# Mutating a nanobody against thioredoxin domain-containing protein 17

The target is thioredoxin domain-containing protein 17 from Oppiidae.

Target sequence: MKEIIVNNDFQTLLQTIEDISKDKSKSILVLLTGSKDPNGQSWCPDCVRAEPVIHDVLSDKSDDTVLVTTYIDRDPWKKADNSFRTHSQLRAKCVPTLINWQTSNRLEEGQLLDKQLLEMLLEE

Starting nanobody, numbered sequentially along the chain: QVQLAESGGGLVQPGGSLRLSCSASGGSFIPKNMGWYRQAPGKQRELVASINIFRADLTNYADSVKGRFTISRDNVEKRVYLEMNNLKPEDTAVYYCNAVRRDDEYWGQGTQVTVSS

All structures and binding effects described here are computed, not measured.

## Design 1: F54I + D57S + R102W

F54I + D57S + R102W is predicted to weaken binding greatly relative to the starting nanobody, the first incumbent. In the binder's CDR2 loop, F54 rests against target N105, L107, M120 and L121 and forms a backbone hydrogen bond with target R106. Binder D57 grazes target R91, while R102 in CDR3 forms a salt bridge with target E123. The mutations shrink a hydrophobic side chain and remove a paired charge, but no reliable pose emerges to show which matters.

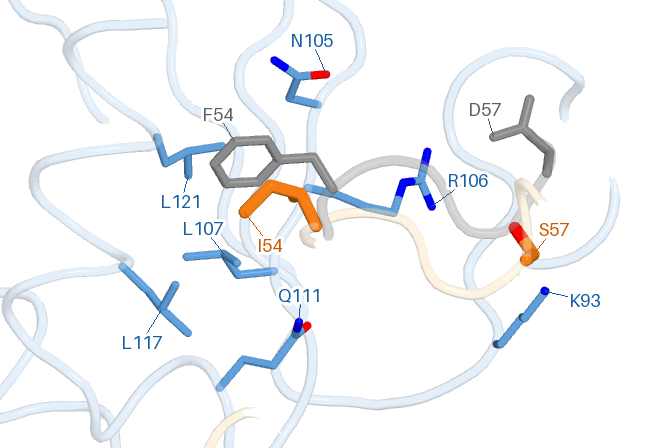
F54I and D57S overlaid on the incumbent's pose, with old side chains gray, new ones orange, and target residues including N105, L107 and L121 blue. In every panel, a dashed line is a polar contact in that particular model; the text follows the consensus of the predictions, so the two can differ.

## Design 2: D57S + R101D

Binding is predicted to weaken sharply with D57S + R101D. The incumbent's R101, in CDR3, lies against target M120 and pairs with target E123. The variant cannot be placed with confidence, but a short, negative aspartate would plausibly lose the packing and repel the glutamate.

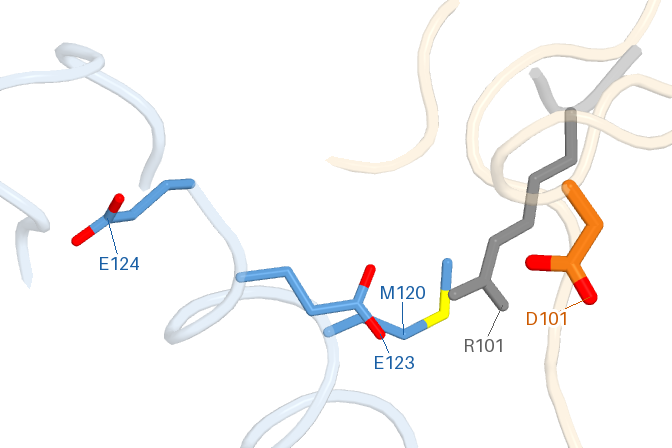
R101D beside target M120, E123 and E124.

## Design 3: I53T + R55K

The CDR2 pair I53T + R55K is predicted to weaken binding substantially. Binder I53 touches target L117 and hydrogen-bonds through its backbone to target Q111. Binder R55 lies along target S104 and N105, near the like charge of target R91. Threonine offers leucine less hydrophobic surface, and lysine leaves the repulsion in place, although the new contacts are uncertain.

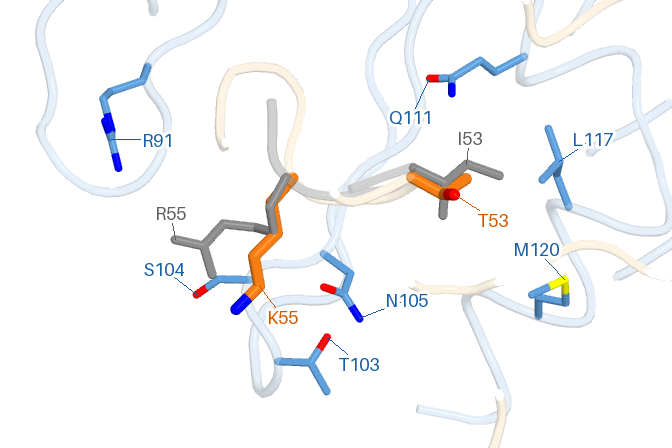
R55K and I53T with target R91, S104, N105, Q111 and L117.

## Design 4: I30P + I53T + F54L

Combining I30P + I53T + F54L is predicted to weaken binding greatly. In CDR1, I30 sits against the target's helical residues Q116, L117 and M120. Proline constrains the backbone and might distort this loop, but the other mutations also alter hydrophobic contacts, and there is no dependable pose to interpret.

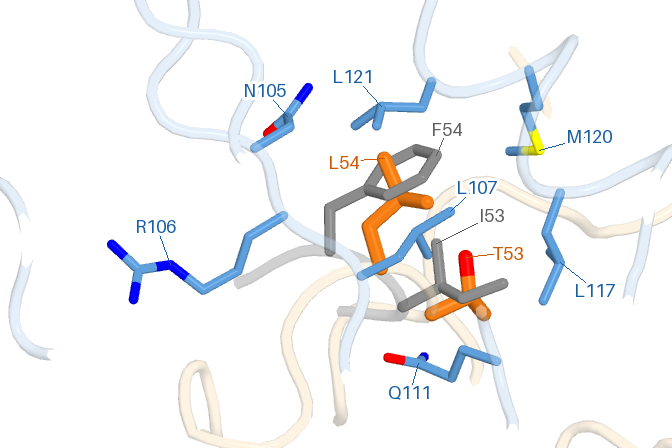
F54L and I53T overlaid on the incumbent's pose, near target L107, L117, M120 and L121.

## Design 5: S28R + R55Y

A large weakening of binding is predicted for S28R + R55Y. The incumbent's S28, in CDR1, only brushes target Q116. A long arginine might fit poorly there, or tyrosine might be a poor substitute for binder R55 against target S104 and N105. The variant's placement is too uncertain to tell.

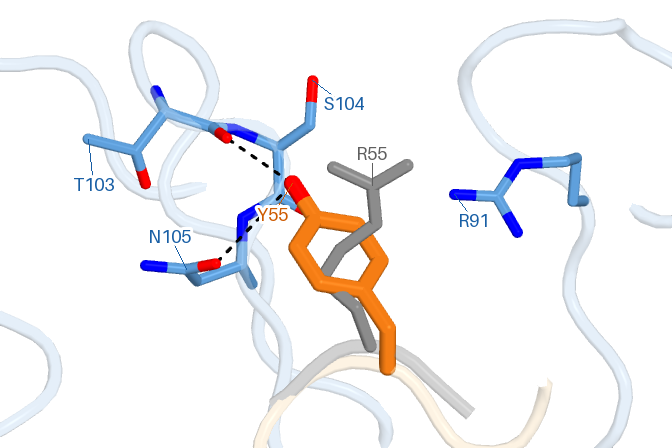
R55Y near target R91, T103, S104 and N105.

## Design 6: K32Y + F54L

K32Y + F54L is predicted to weaken binding severely. Tyrosine cannot reproduce the salt bridge from K32 in CDR1 to target E124, and leucine replaces the aromatic ring facing target L107, M120 and L121. With the new interface unresolved, the cause remains open.

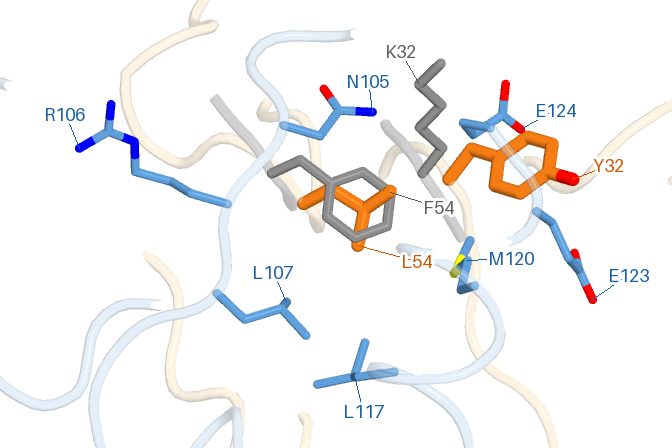
F54L and K32Y with target L107, M120 and E124.

## Design 7: I30F + R55E + R102K

With I30F + R55E + R102K, binding is predicted to weaken greatly. Glutamate should in principle suit target R91 better than arginine does. Any such benefit may be outweighed by a bulkier residue against the target helix or a shorter reach toward target E123, though no trustworthy pose supports either reading.

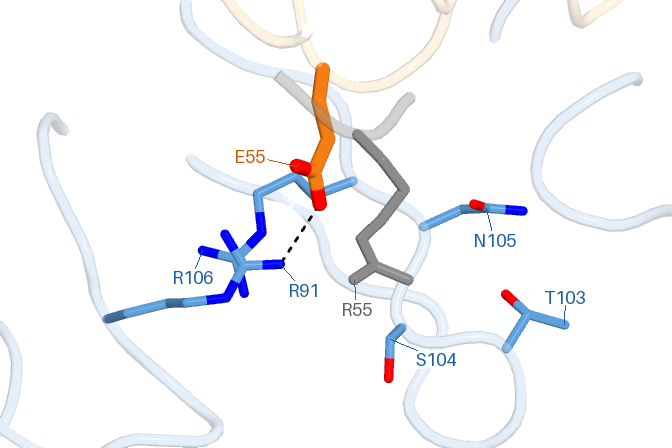
R55E beside target R91, S104 and N105.

## Design 8: R55T + D57Q

R55T + D57Q is predicted to weaken binding. Both mutations remove charges near target R91, and threonine may be too short to maintain arginine's packing against target S104 and N105. Where the new side chains settle is unclear.

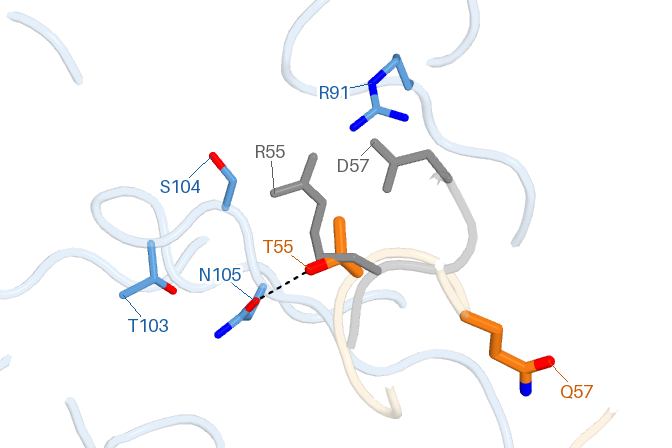
R55T and D57Q near target R91, T103, S104 and N105.

## Design 9: S28L + P31R

In CDR1, S28L + P31R is predicted to weaken binding sharply. Binder S28 has only a glancing contact with target Q116, P31 has no persistent partner, and the variant finds no convincing pose. The contacts do not explain the loss, though replacing proline could change the loop's shape.

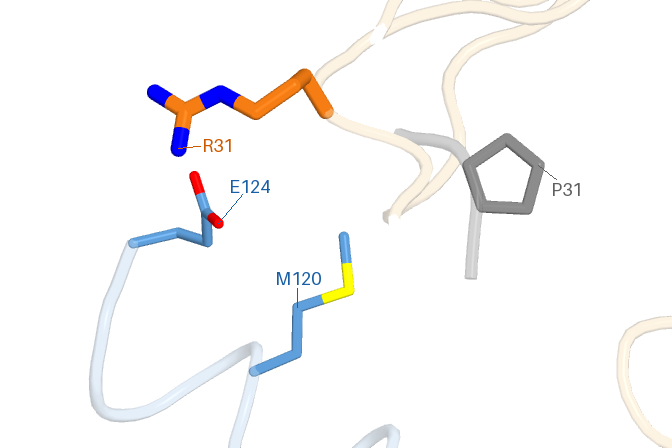
P31R overlaid on the incumbent's pose, with target M120 and E124.

## Design 10: I30V + K32E + F54L

Binding is predicted to weaken greatly under I30V + K32E + F54L. Valine and leucine trim the side chains facing target M120, while K32E reverses the charge that pairs with target E124. The resulting complex is too uncertain to reveal what is responsible.

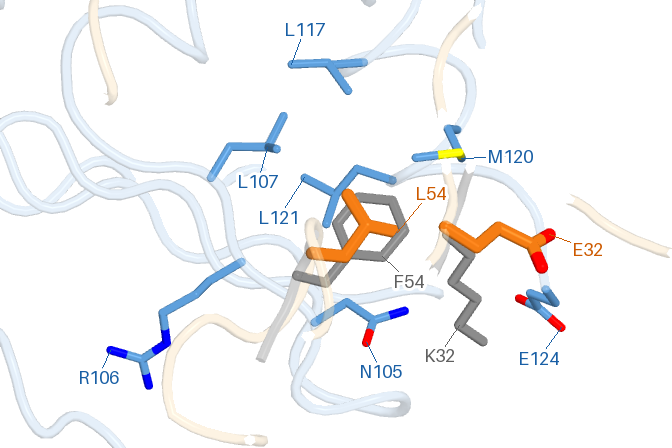
F54L and K32E among target L107, M120, L121 and E124.

## Design 11: S28T + I30V + F54L

S28T + I30V + F54L is predicted to strengthen binding greatly, and this design becomes the incumbent. Binder T28 gains a backbone hydrogen bond to target Q116, and V30 retains isoleucine's partners. Binder L54 preserves phenylalanine's packing and its backbone bond with target R106, and also reaches target E124. Elsewhere, framework R73 gains a salt bridge with target E108 and both packs against and hydrogen-bonds to target Q111, while binder I53 loses its contacts.

Design 10 shares I30V + F54L, so the difference lies in adding S28T, omitting K32E, or both. The smaller hydrophobic residues are evidently acceptable in this setting.

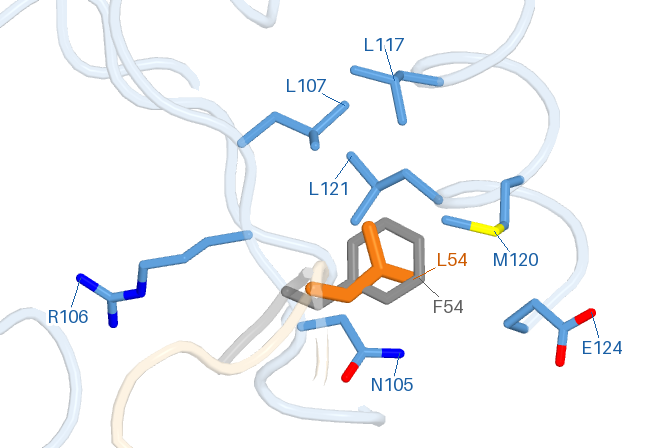
F54L with target N105, R106, L107, M120, L121 and E124.

## Design 12: V30A + L54Y + R102K

Against the new incumbent, V30A + L54Y + R102K is predicted to weaken binding severely. No reliable pose is found. Alanine may be too small to cover the target helix, and tyrosine too large or polar beside target L107 and L121. Lysine may also be less able than arginine to span target E123 and E124.

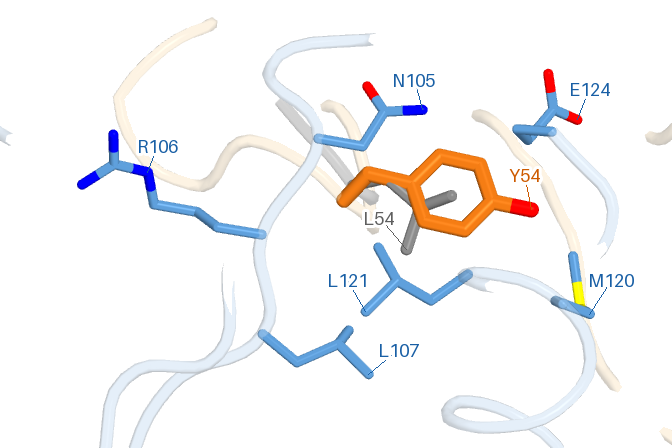
L54Y near target N105, L107, M120 and L121.

## Design 13: F29Y + R55L + R101K

For F29Y + R55L + R101K, the prediction is much weaker binding. The pose shifts: binder Y29 gains packing against target M120, but L55 only skims target S104, N105 and R106, and K101 loses arginine's hold on target M120, E123 and E124.

Binder I53 recovers its contacts and A56 gains a backbone bond with target R106. However, binder V30, L54 and R73 lose their respective interactions with target Q116, L107 and E108. Together with design 2, this suggests that arginine matters at position 101, although neither design isolates it.

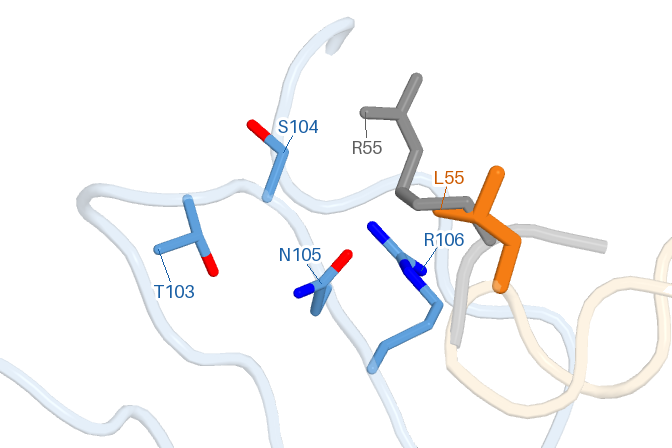
R55L beside target T103, S104, N105 and R106.

## Design 14: T28N + F29W + L54F

T28N + F29W + L54F is predicted to weaken binding greatly. Binder N28 adds a hydrogen bond to target Q116, which W29 grazes. The restored F54 lacks leucine's contact with target E124 and its backbone bond with target R106. At target Q111, binder I53 regains a hydrogen bond while R73 loses packing. The lost backbone pairing may be costly, but F54 makes that bond in the starting nanobody, so the ring alone does not prevent it.

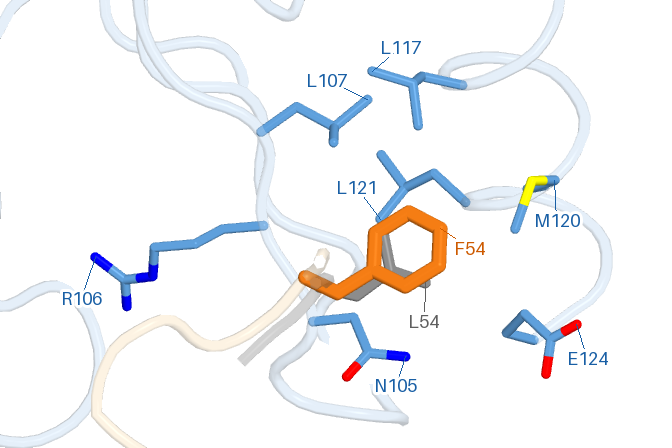
L54F with target R106, L107, M120, L121 and E124.

## Design 15: K32D + N52E + A56G

Binding is predicted to strengthen with K32D + N52E + A56G, and all three mutations are carried forward. Unlike the alanine it replaces, G56 in CDR2 pairs its backbone with that of target R106. Binder I53 and D57 gain hydrogen bonds to target Q111, as does framework N75 to target D114. Meanwhile, binder L54 loses packing with target L107 and L121, and binder R55 with target S104.

Binder E52, like N52, has no lasting contact. Binder D32 gives up the salt bridge to target E124 and merely brushes target M120, so that bridge appears dispensable here. Glycine's flexibility may help CDR2 settle against the target strand, but its contribution is not isolated.

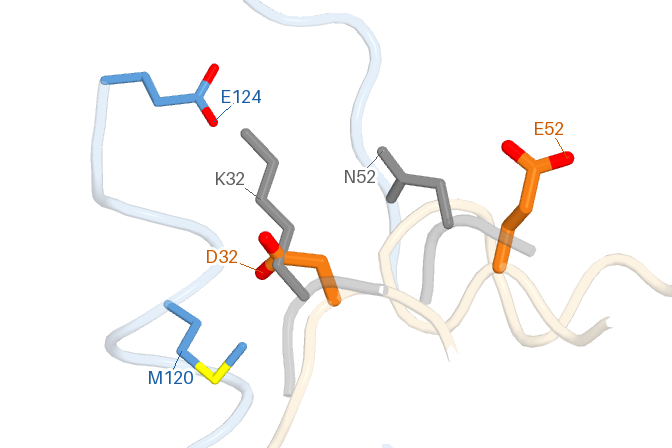
K32D and N52E with target M120 and E124.

## Design 16: D32E + N33T + G56A

D32E + N33T + G56A is predicted to weaken binding sharply. Binder E32 and R55 gain packing with target M120 and N105 respectively, and position 33 stays out of contact. However, binder A56 loses the backbone bond with target R106, and framework N75 its bond to target D114. This reversal supports the inference that these hydrogen bonds contribute to the preceding gain.

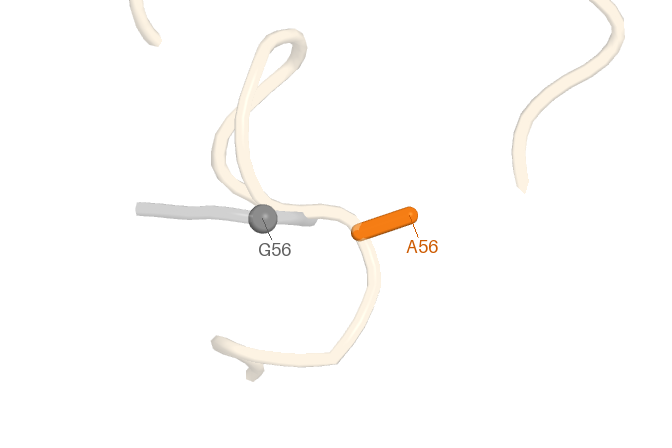
G56A, with the incumbent overlaid on the variant's pose and no target residue close enough to draw.

## Design 17: D32L + R55E + G56S

D32L + R55E + G56S is predicted to leave binding about unchanged, so the incumbent stays. Binder L32 lies against target M120 and E124, and E55 trades a hydrogen bond to the backbone of target S104 for a salt bridge with target R91. Binder S56 keeps the backbone pairing, packs against target R106 and E108, and hydrogen-bonds to the latter, so glycine is not required.

Binder L54 also packs more extensively. These gains seem to be offset as binder T28 loses its bond to target Q116, V30 its packing with target L117, and R102 its bridge to target E123.

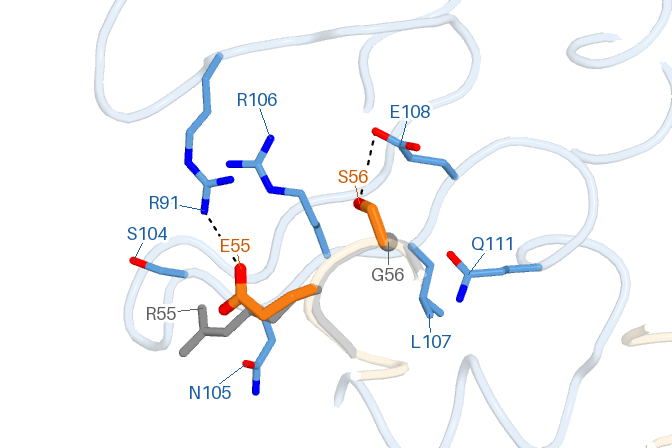
G56S and R55E with target R91, S104, R106 and E108.

## Design 18: V100R + D104V

The CDR3 pair V100R + D104V is predicted to strengthen binding and is kept. Neither position makes steady contact with the target before or after. Binder D32 and L54 gain packing with target M120 and L121 respectively, while T28, V30 and R102 suffer the same losses as in design 17. The contacts do not explain the improvement, which may arise indirectly from the shape or charge of CDR3.

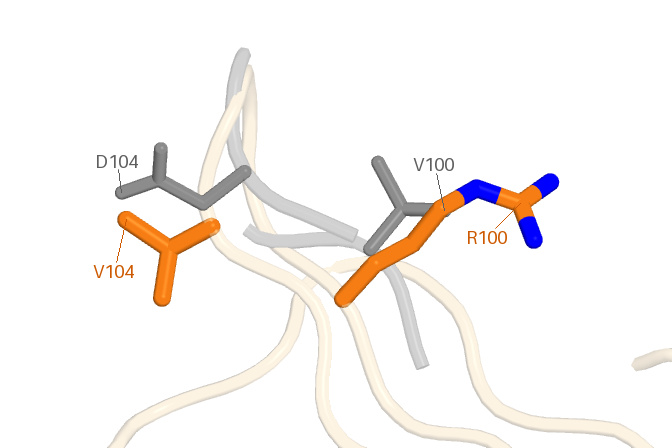
V100R and D104V, with no target residue near enough to draw.

## The resulting nanobody

Design 18 is the best overall and is predicted to bind far more strongly than the start. It carries S28T + I30V + K32D + N52E + F54L + A56G + V100R + D104V, and its interface is modelled with confidence.

Final sequence: QVQLAESGGGLVQPGGSLRLSCSASGGTFVPDNMGWYRQAPGKQRELVASIEILRGDLTNYADSVKGRFTISRDNVEKRVYLEMNNLKPEDTAVYYCNARRRDVEYWGQGTQVTVSS

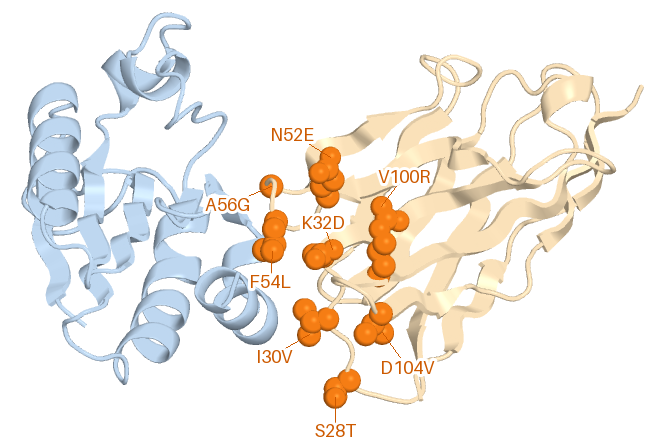
The whole final complex, with the target pale blue, the binder pale orange and the mutated side chains as orange spheres.

## What this target wants from a binder

The predictions favor medium-sized aliphatic side chains at binder positions 30, 53 and 54, covering the target helix at Q116, L117, M120 and L121. They also favor backbone pairing between target R106 and binder positions 54 and 56. Glycine or serine at 56 supports this pairing, whereas alanine usually does not.

Around this core, the favored arrangement has arginines at binder positions 101 and 102 facing the target's acidic end, E123 and E124. Binder D57 hydrogen-bonds to target Q111, and framework N75 and K78 engage target D114. Binder position 32 need not be positive.

The predictions disfavor designs that replace either of those arginines, put threonine at 53, put proline, alanine or phenylalanine at 30, or put isoleucine or tyrosine at 54. Each of these mutations appears only alongside others, so the cautions apply most firmly to the combinations tried.